Target, a bacterial lactoylglutathione lyase: MPSPLNYDGGLTIAFDVADLKRSIAWYRDVLGFNLLYQVDEIGWAELATEAGSRVNVGLSQVEKPRTGAGPVPTFGVKDIAKSRAMLEAKKVKFDGATREYPGMVKLATFFDPDGHALMLFEDLQKQ

Starting minibinder, 78 residues: GPMALAREIFQLALKGQVPPYIRHQFAMLVRAGLFALQNAGEQLAEVSRQFYENLKQFKRELRADIRRRRAANGEDDD

Folding the sequences together gives this model.
């Protein structure tokens, strides 16, 4: 069935953050995202995720960001052990050990500077 | 079967009031397991066994996480 909304491929997922410059630097330098633009008058920035064309993260500066109950961006990676090692070398905090479920999936959850959860997964269905 | 266990584990996570990302982790395991069952063919029994074992492993990890969070908050079972 064709899509009723005729999507154009753009997606922006926005987070509230306490410190816009800190978060821009973190998503850029730690996750490898590219800053698209920044609007200081309203405390907003948008970064391209490199996980797909026009799949972006928005950052909205607020005094007391709420965390812990929002969306969890979940990125598929080819080698979760290598990806985790790269993030840990950059001092990223993970929620425990990488969870491994043989023949199915590996999962690892980590946090941005404001405590927003993000996740990596590796699909193990391939031969 | 594995889906009855999956329901049990989901209810455990709700009752344990774990952060929502824990339930998302579980959903990703269930997704992988259902996909594996759908594609199992002649390996259905082996894949079902592995899925059941993975669910049991998640349950153990979940119970440990609930205990750890309760201890950190000063909450012990009565």
């Amino acid at each position: 069935m064709p899509s009723p909304l005729n999507y154009d491929g753009g997606l922006t997922i926005a987070f509230d953050v306490a410190d816009l410059k800190r978060s821009i630097a973190w998503y850029r330098d730690v996750l490898g995202f590219n800053l698209l633009y920044q609007v200081d008058e309203i405390g907003w920035a948008e970064l391209a995720t490199e996980a797909g064309s026009r799949v972006n993260v928005g950052l909205s500066q607020v005094e007391k960001p709420r965390t812990g109950a929002g969306p969890v961006p979940t990125f598929g990676v080819k080698d979760i052990a290598k990806s985790r090692a790269m993030l840990e070398a950059k001092k990223v905090k993970f929620d425990g050990a990488t969870r491994e479920y043989p023949g199915m999936v590996k999962l690892a959850t980590f946090f941005d500077p404001d405590g927003h959860a993000l996740m990596l997964f590796e699909d193990l269905q391939k031969q | 079967g594995p889906m009855a266990l999956a329901r049990e584990i989901f209810q455990l996570a709700l009752k344990g009031q774990v952060p929502p990302y824990i339930r998302h982790q579980f959903a990703m395991l269930v997704r992988a397991g259902l996909f594996a069952l759908q594609n199992a063919g002649e390996q259905l029994a082996e894949v079902s066994r592995q899925f059941y074992e993975n669910l049991k492993q998640f349950k153990r990890e979940l119970r440990a996480d609930i205990r750890r969070r309760r201890a950190a908050n000063g909450e012990d079972d009565d």

The site is a stretch of target strands and their adjoining loops. Binder helix 2 lies across target V72, L107, T109, M119 and F121, while helix 3 runs past target R99, Y101, P102 and M104. Nothing here was measured: all structures and effects on binding are computed.

## Q25E

Binder Q25, on helix 2, hydrogen-bonds to target R99 and T109 and rests against M119. Adding Q25E should make binding much tighter. Glutamate keeps the T109 and M119 contacts and forms a salt bridge with R99, which binder F58 now also touches. A charge pair at the same reach probably outweighs the repulsion from nearby target D95. This mutant becomes the incumbent.

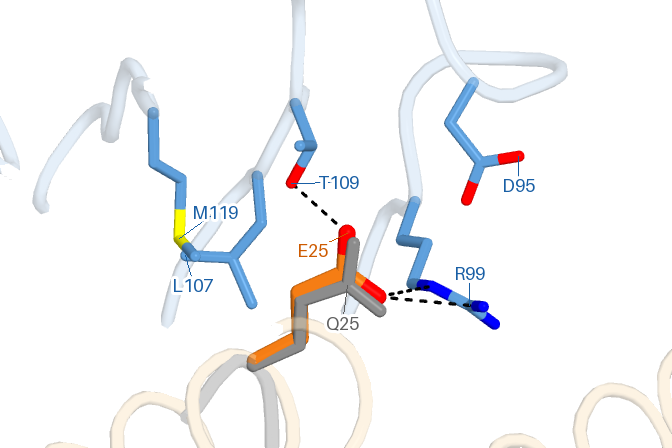
Q25E beside target D95, R99 and T109, with the old side chain gray, the new one orange and target residues blue. In every panel, a dashed line is a polar contact in that particular model; a bond that most other predictions lack is treated as absent in the text.

## E25Q and N54D

E25Q neutralizes the partner of target R99, and N54D changes a helix 3 residue that touches Y101 and M104 and hydrogen-bonds to the P102 backbone. Predicted affinity falls far below the incumbent's. No reliable pose emerges. Both edits could hurt, since glutamine cannot form the salt bridge and aspartate cannot donate a hydrogen bond to a backbone carbonyl.

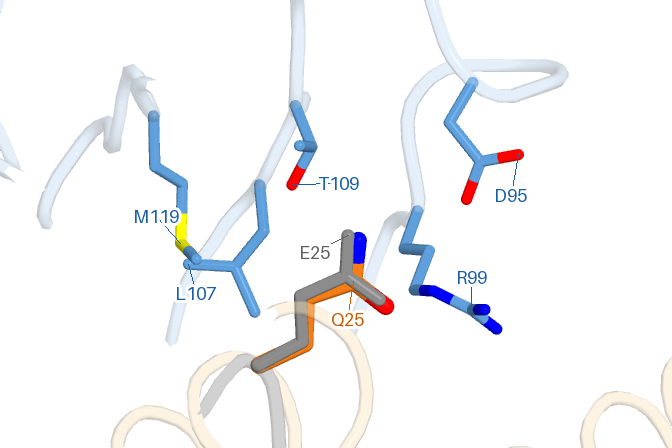
E25Q laid onto the earlier pose, near target R99 and T109.

## E25Q and M28F

The same reversal beside target R99 comes with M28F, at a helix 2 methionine lying against target T74, L107 and F121. This mutant is predicted to lose much of its affinity. Its placement is uncertain. A rigid ring may fit poorly where methionine can bend, but that effect cannot be separated from the lost charge.

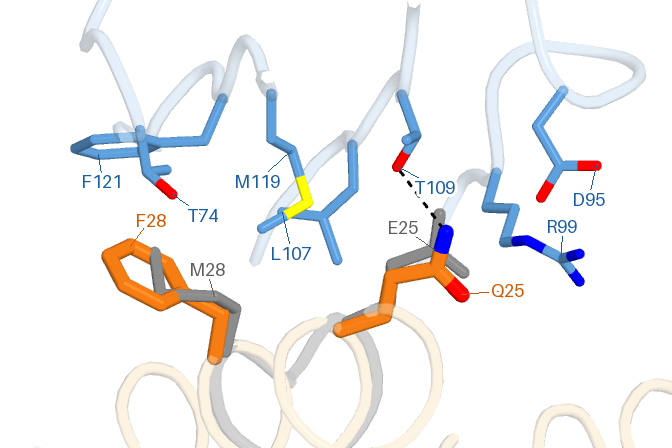
E25Q and M28F with target T74, R99, L107 and F121.

## E25R and F58S

E25R reverses the charge facing target R99, and F58S removes a helix 3 ring that touches R99 and Y101. The computed verdict on the pair is strongly unfavorable. There is no dependable structure to inspect, though arginine repelling arginine and lost aromatic packing are both plausible causes.

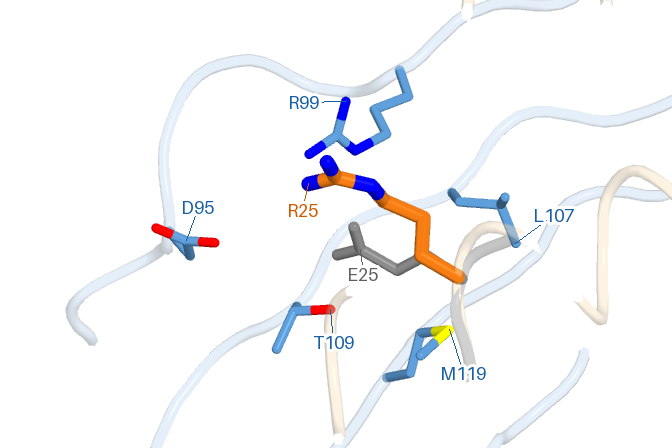
E25R laid onto the earlier pose, near target D95 and R99.

## E25Q and Q50R

E25Q again removes the charge opposite target R99, while Q50R replaces a helix 3 residue touching P102 and M104. Together they should make binding much weaker. Q25 returns to hydrogen bonds with R99 and T109, R50 touches only P102, and binder F58 leaves R99. The missing salt bridge is a likely cause, although R50 may contribute.

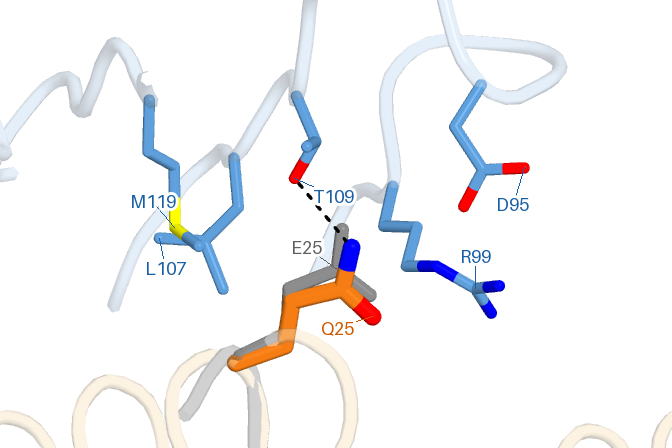
E25Q among target R99, T109 and M119.

## H24Y

Binder H24, on helix 2, sits against target V72 and M119 and hydrogen-bonds to T74. With H24Y, modelled affinity drops sharply relative to the incumbent. The mutant cannot be placed with confidence. Tyrosine may simply be too large for the space histidine occupies.

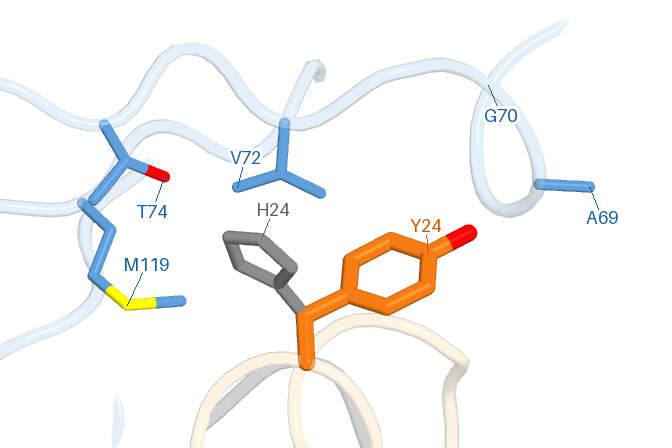
H24Y laid onto the earlier pose, near target V72, T74 and M119.

## P20N and I22Q

Early in helix 2, binder P20 grazes target G68 and A69, and I22 grazes D95 and R99. The P20N, I22Q mutant gains predicted affinity and becomes the incumbent. N20 settles against A69 and hydrogen-bonds to the G70 backbone, while Q22 stays marginal. Binder Y21 reaches target V72 and binder D65 pairs with R99, although E25 and F58 lose their packing against that arginine. The new backbone bond may explain the gain, but neither edit is tested alone.

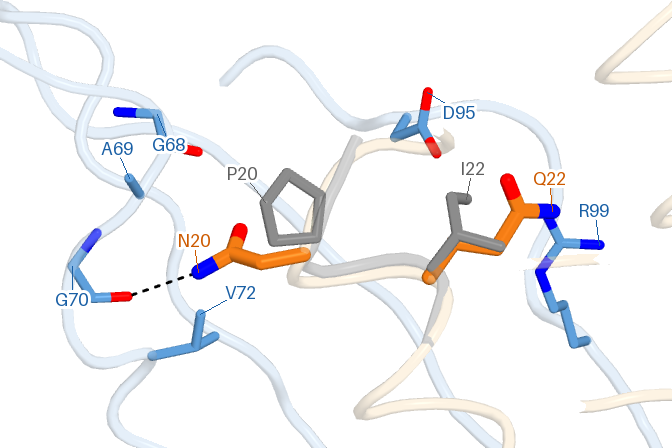
P20N and I22Q with target A69, G70, D95 and R99.

## R31V and F51L

Binder R31 only brushes target F121, whereas F51, on helix 3, lies against M104. For R31V with F51L, the prediction is strongly unfavorable. V31 has no lasting contact, L51 still meets M104, and binder Q57 loses a hydrogen bond to the target E100 backbone. Helix 3 may sit differently, but these modest changes do not fully explain so large a loss.

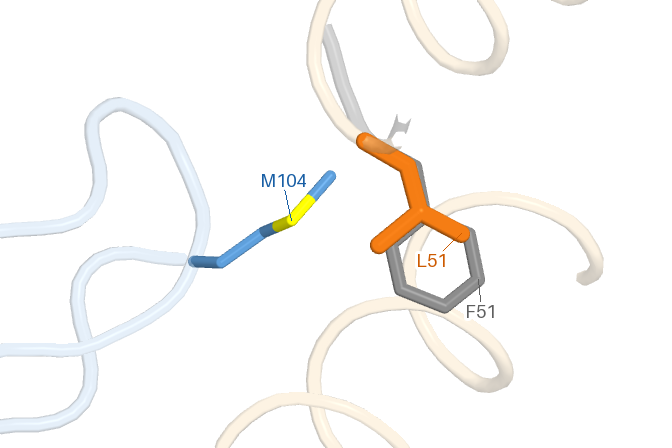
F51L beside target M104.

## N54I and F58M

Binder N54 and F58 both touch target Y101, and N54 also meets M104 and bonds to the P102 backbone. Introducing N54I and F58M should weaken binding greatly. Both new residues still touch Y101, but the backbone bond is gone and binder Q50 leaves P102 and M104. Nonpolar contact alone may not hold helix 3 against this loop.

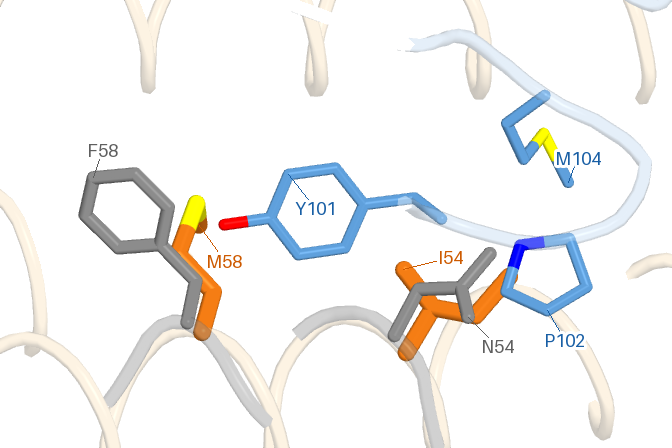
N54I and F58M with target Y101, P102 and M104.

## E25Q

Here E25Q stands alone, at the residue that pairs with target R99, bonds to T109 and touches M119. Computed affinity is far lower than the incumbent's. Q25 keeps T109 and M119 but loses R99, and binder Y21 leaves V72. New contacts from binder H24 to T74 and M119 do not compensate. Because glutamine and glutamate are so alike in shape, the result points to the charge.

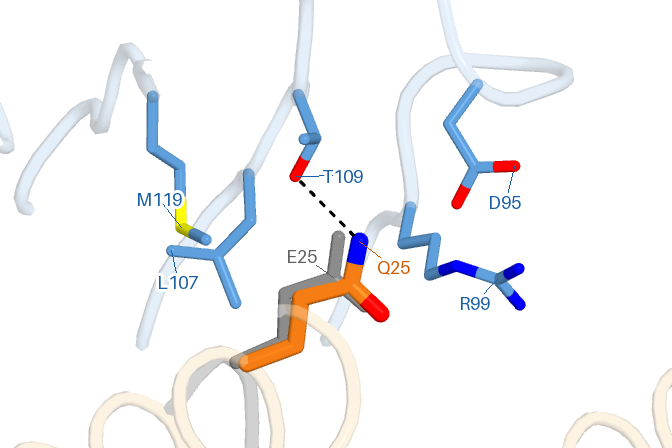
E25Q with target D95, R99, T109 and M119.

## F35N and N54A

Binder F35 skims target Q125, while N54 contacts Y101, M104 and the P102 backbone. The F35N, N54A mutant is expected to lose affinity. N35 remains peripheral, A54 keeps only Y101, and binder Q50 and F51 both come away from M104, with Q50 also leaving P102. The losses cluster around position 54, making it the likelier cause.

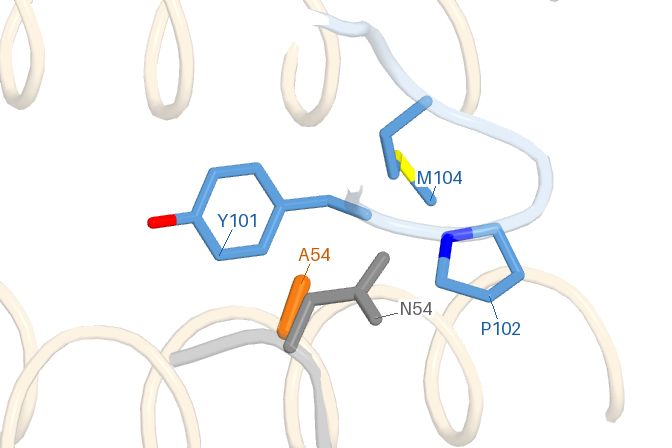
N54A beside target Y101, P102 and M104.

## E61M

Binder E61, on helix 3, forms a salt bridge with target R99 and a hydrogen bond with Y101. Looking at E61M, the predicted effect is about neutral, and the incumbent stays. M61 gives up both interactions and rests against R99. That packing may offset the loss, or the charge may be dispensable with binder E25 and D65 already paired to R99.

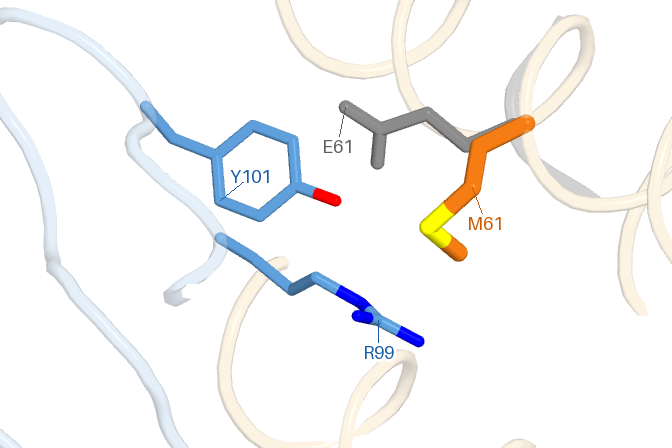
E61M beside target R99 and Y101.

## E25Y and E61K

These edits replace two acidic partners of target R99, one with a bulky ring and one with a positive charge. Adding E25Y and E61K should make binding far weaker. No trustworthy pose results. Crowding at position 25 and a less negative environment for R99 could both play a part.

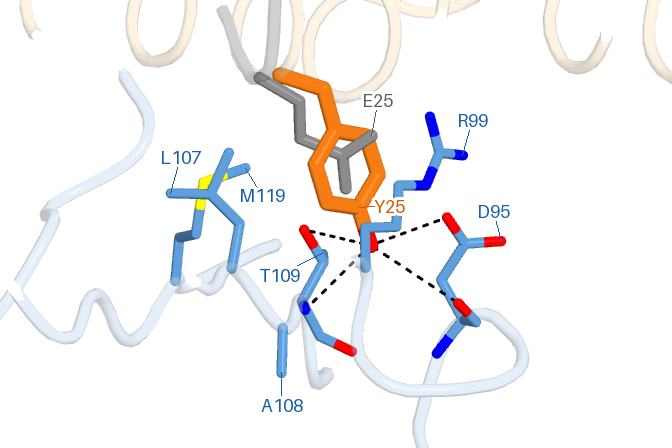
E25Y among target R99, L107, T109 and M119.

## K15E and F35R

Binder K15, on helix 1, has no persistent target contact, and F35 only just reaches Q125. With K15E and F35R, predicted affinity rises, and this mutant becomes the incumbent. R35 forms a salt bridge with target D123 and lies against Q125, while E15 stays out of the interface. The new charge pair is the likely reason, though a contribution from K15E cannot be excluded.

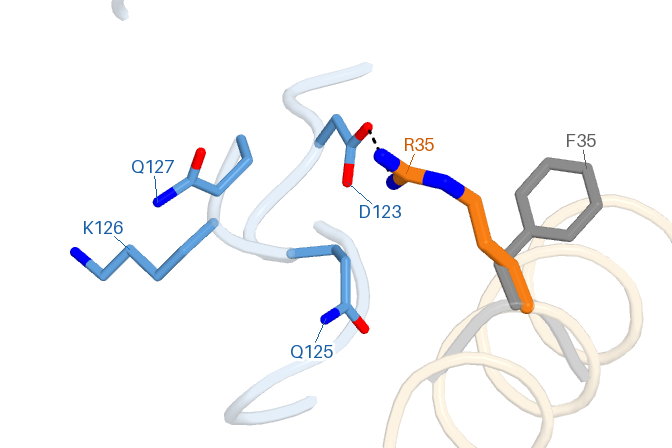
F35R with target D123 and Q125.

## N20E and F51T

Binder N20 touches target A69 and bonds to the G70 backbone, and F51 leans on M104. The N20E, F51T mutant suffers a large loss of modelled affinity. E20 keeps A69 but drops the backbone bond. T51 still touches M104, but binder A36 and Q50 no longer do. Either the lost bond or the thinner packing could be responsible.

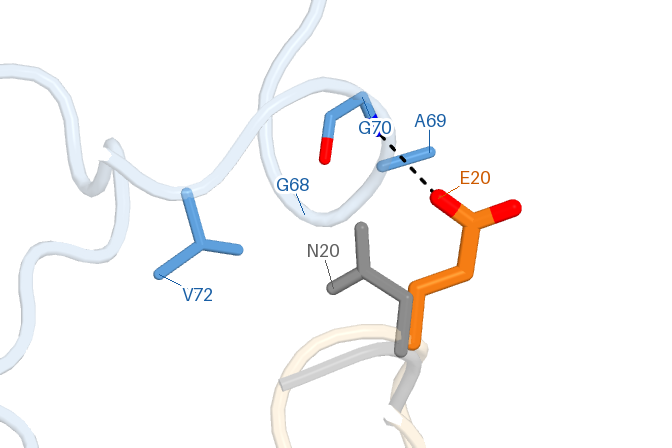
N20E near target G68, A69 and G70.

## E25D

E25D keeps the charge but shortens the side chain that reaches target R99, T109 and M119. The computed verdict is strongly unfavorable. D25 still pairs with R99 but misses T109. Binder Y21 also loses its hydrogen bond to target D95, and binder D65 its salt bridge to R99. Charge alone seems insufficient without glutamate's reach.

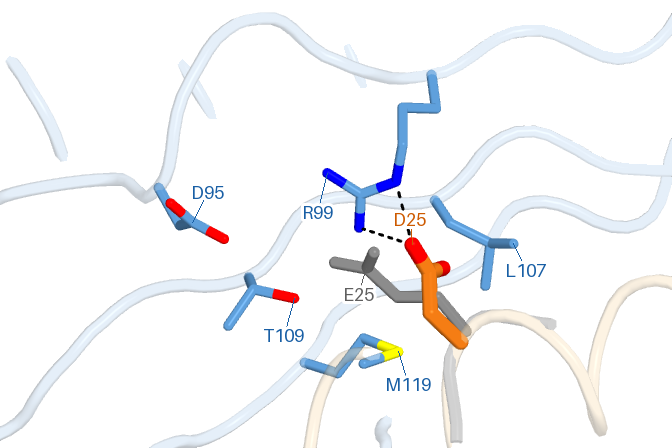
E25D among target R99, L107 and T109.

## R35D

Binder R35 pairs with target D123 and rests on Q125. Reversing its charge with R35D should make binding weaker. D35 loses the salt bridge and hardly reaches Q125, and binder M28 leaves target T74. This supports a preference for a long, positive side chain near D123.

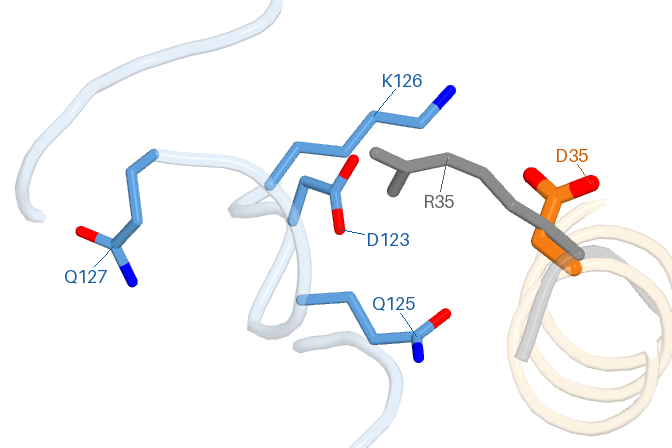
R35D with target D123 and Q125.

## E25H

E25H puts a ring in place of the acid that engages target R99, T109 and M119. Predicted affinity decreases relative to the incumbent. H25 keeps the T109 bond and touches L107, A108 and M119, but it has no salt bridge, and binder R68 now lies near the like-charged R99. The added packing, and a new bond from the binder A32 backbone to target Q125, may explain why the loss is milder than with glutamine or aspartate.

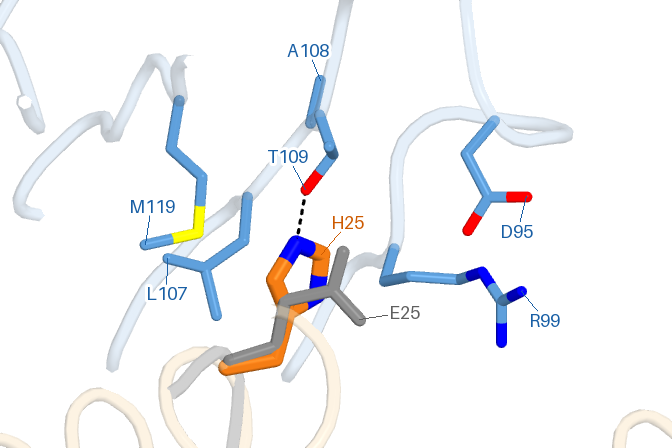
E25H among target R99, L107, A108 and T109.

## The final design

The best design carries K15E, P20N, I22Q, Q25E and F35R: GPMALAREIFQLALEGQVPNYQRHEFAMLVRAGLRALQNAGEQLAEVSRQFYENLKQFKRELRADIRRRRAANGEDDD

It is predicted to bind far better than the starting design, and its interface is modelled with confidence.

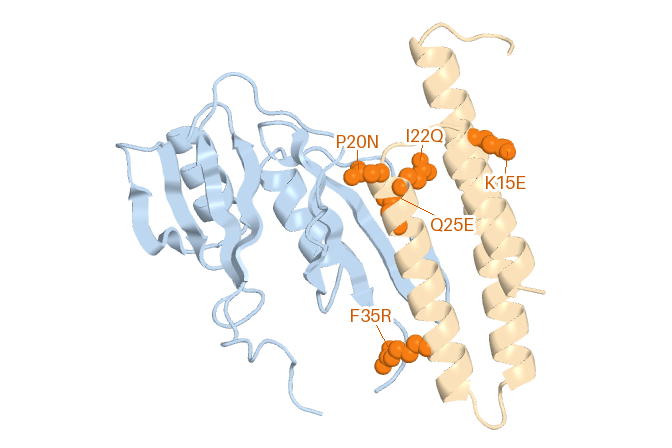
The final complex, with the target pale blue, the binder pale orange and side chains that differ from the start as orange spheres.

## What this target wants

The predictions most clearly favor glutamate at binder position 25, with the charge to pair with target R99 and the length to bond to T109. Glutamine, aspartate and histidine each do worse. Toward the ends of helix 2, they favor asparagine at 20 for the target G70 backbone and arginine at 35 for D123, though each arrives with a companion edit. Binder Y21, never edited, covers the target patch around F111 and A117.

The predictions also favor keeping histidine at binder position 24 rather than tyrosine. On the weaker evidence of paired edits, they favor a flexible methionine at 28, a hydrogen-bond donor at 54 for the target P102 backbone, and phenylalanines at 51 and 58 against target M104 and Y101. Binder position 61 accepts either glutamate or methionine. The changes to avoid are shortening or neutralizing E25, adding bulk at 24, placing an acid at 35, and giving up the hydrogen bonds to the target's loop backbones.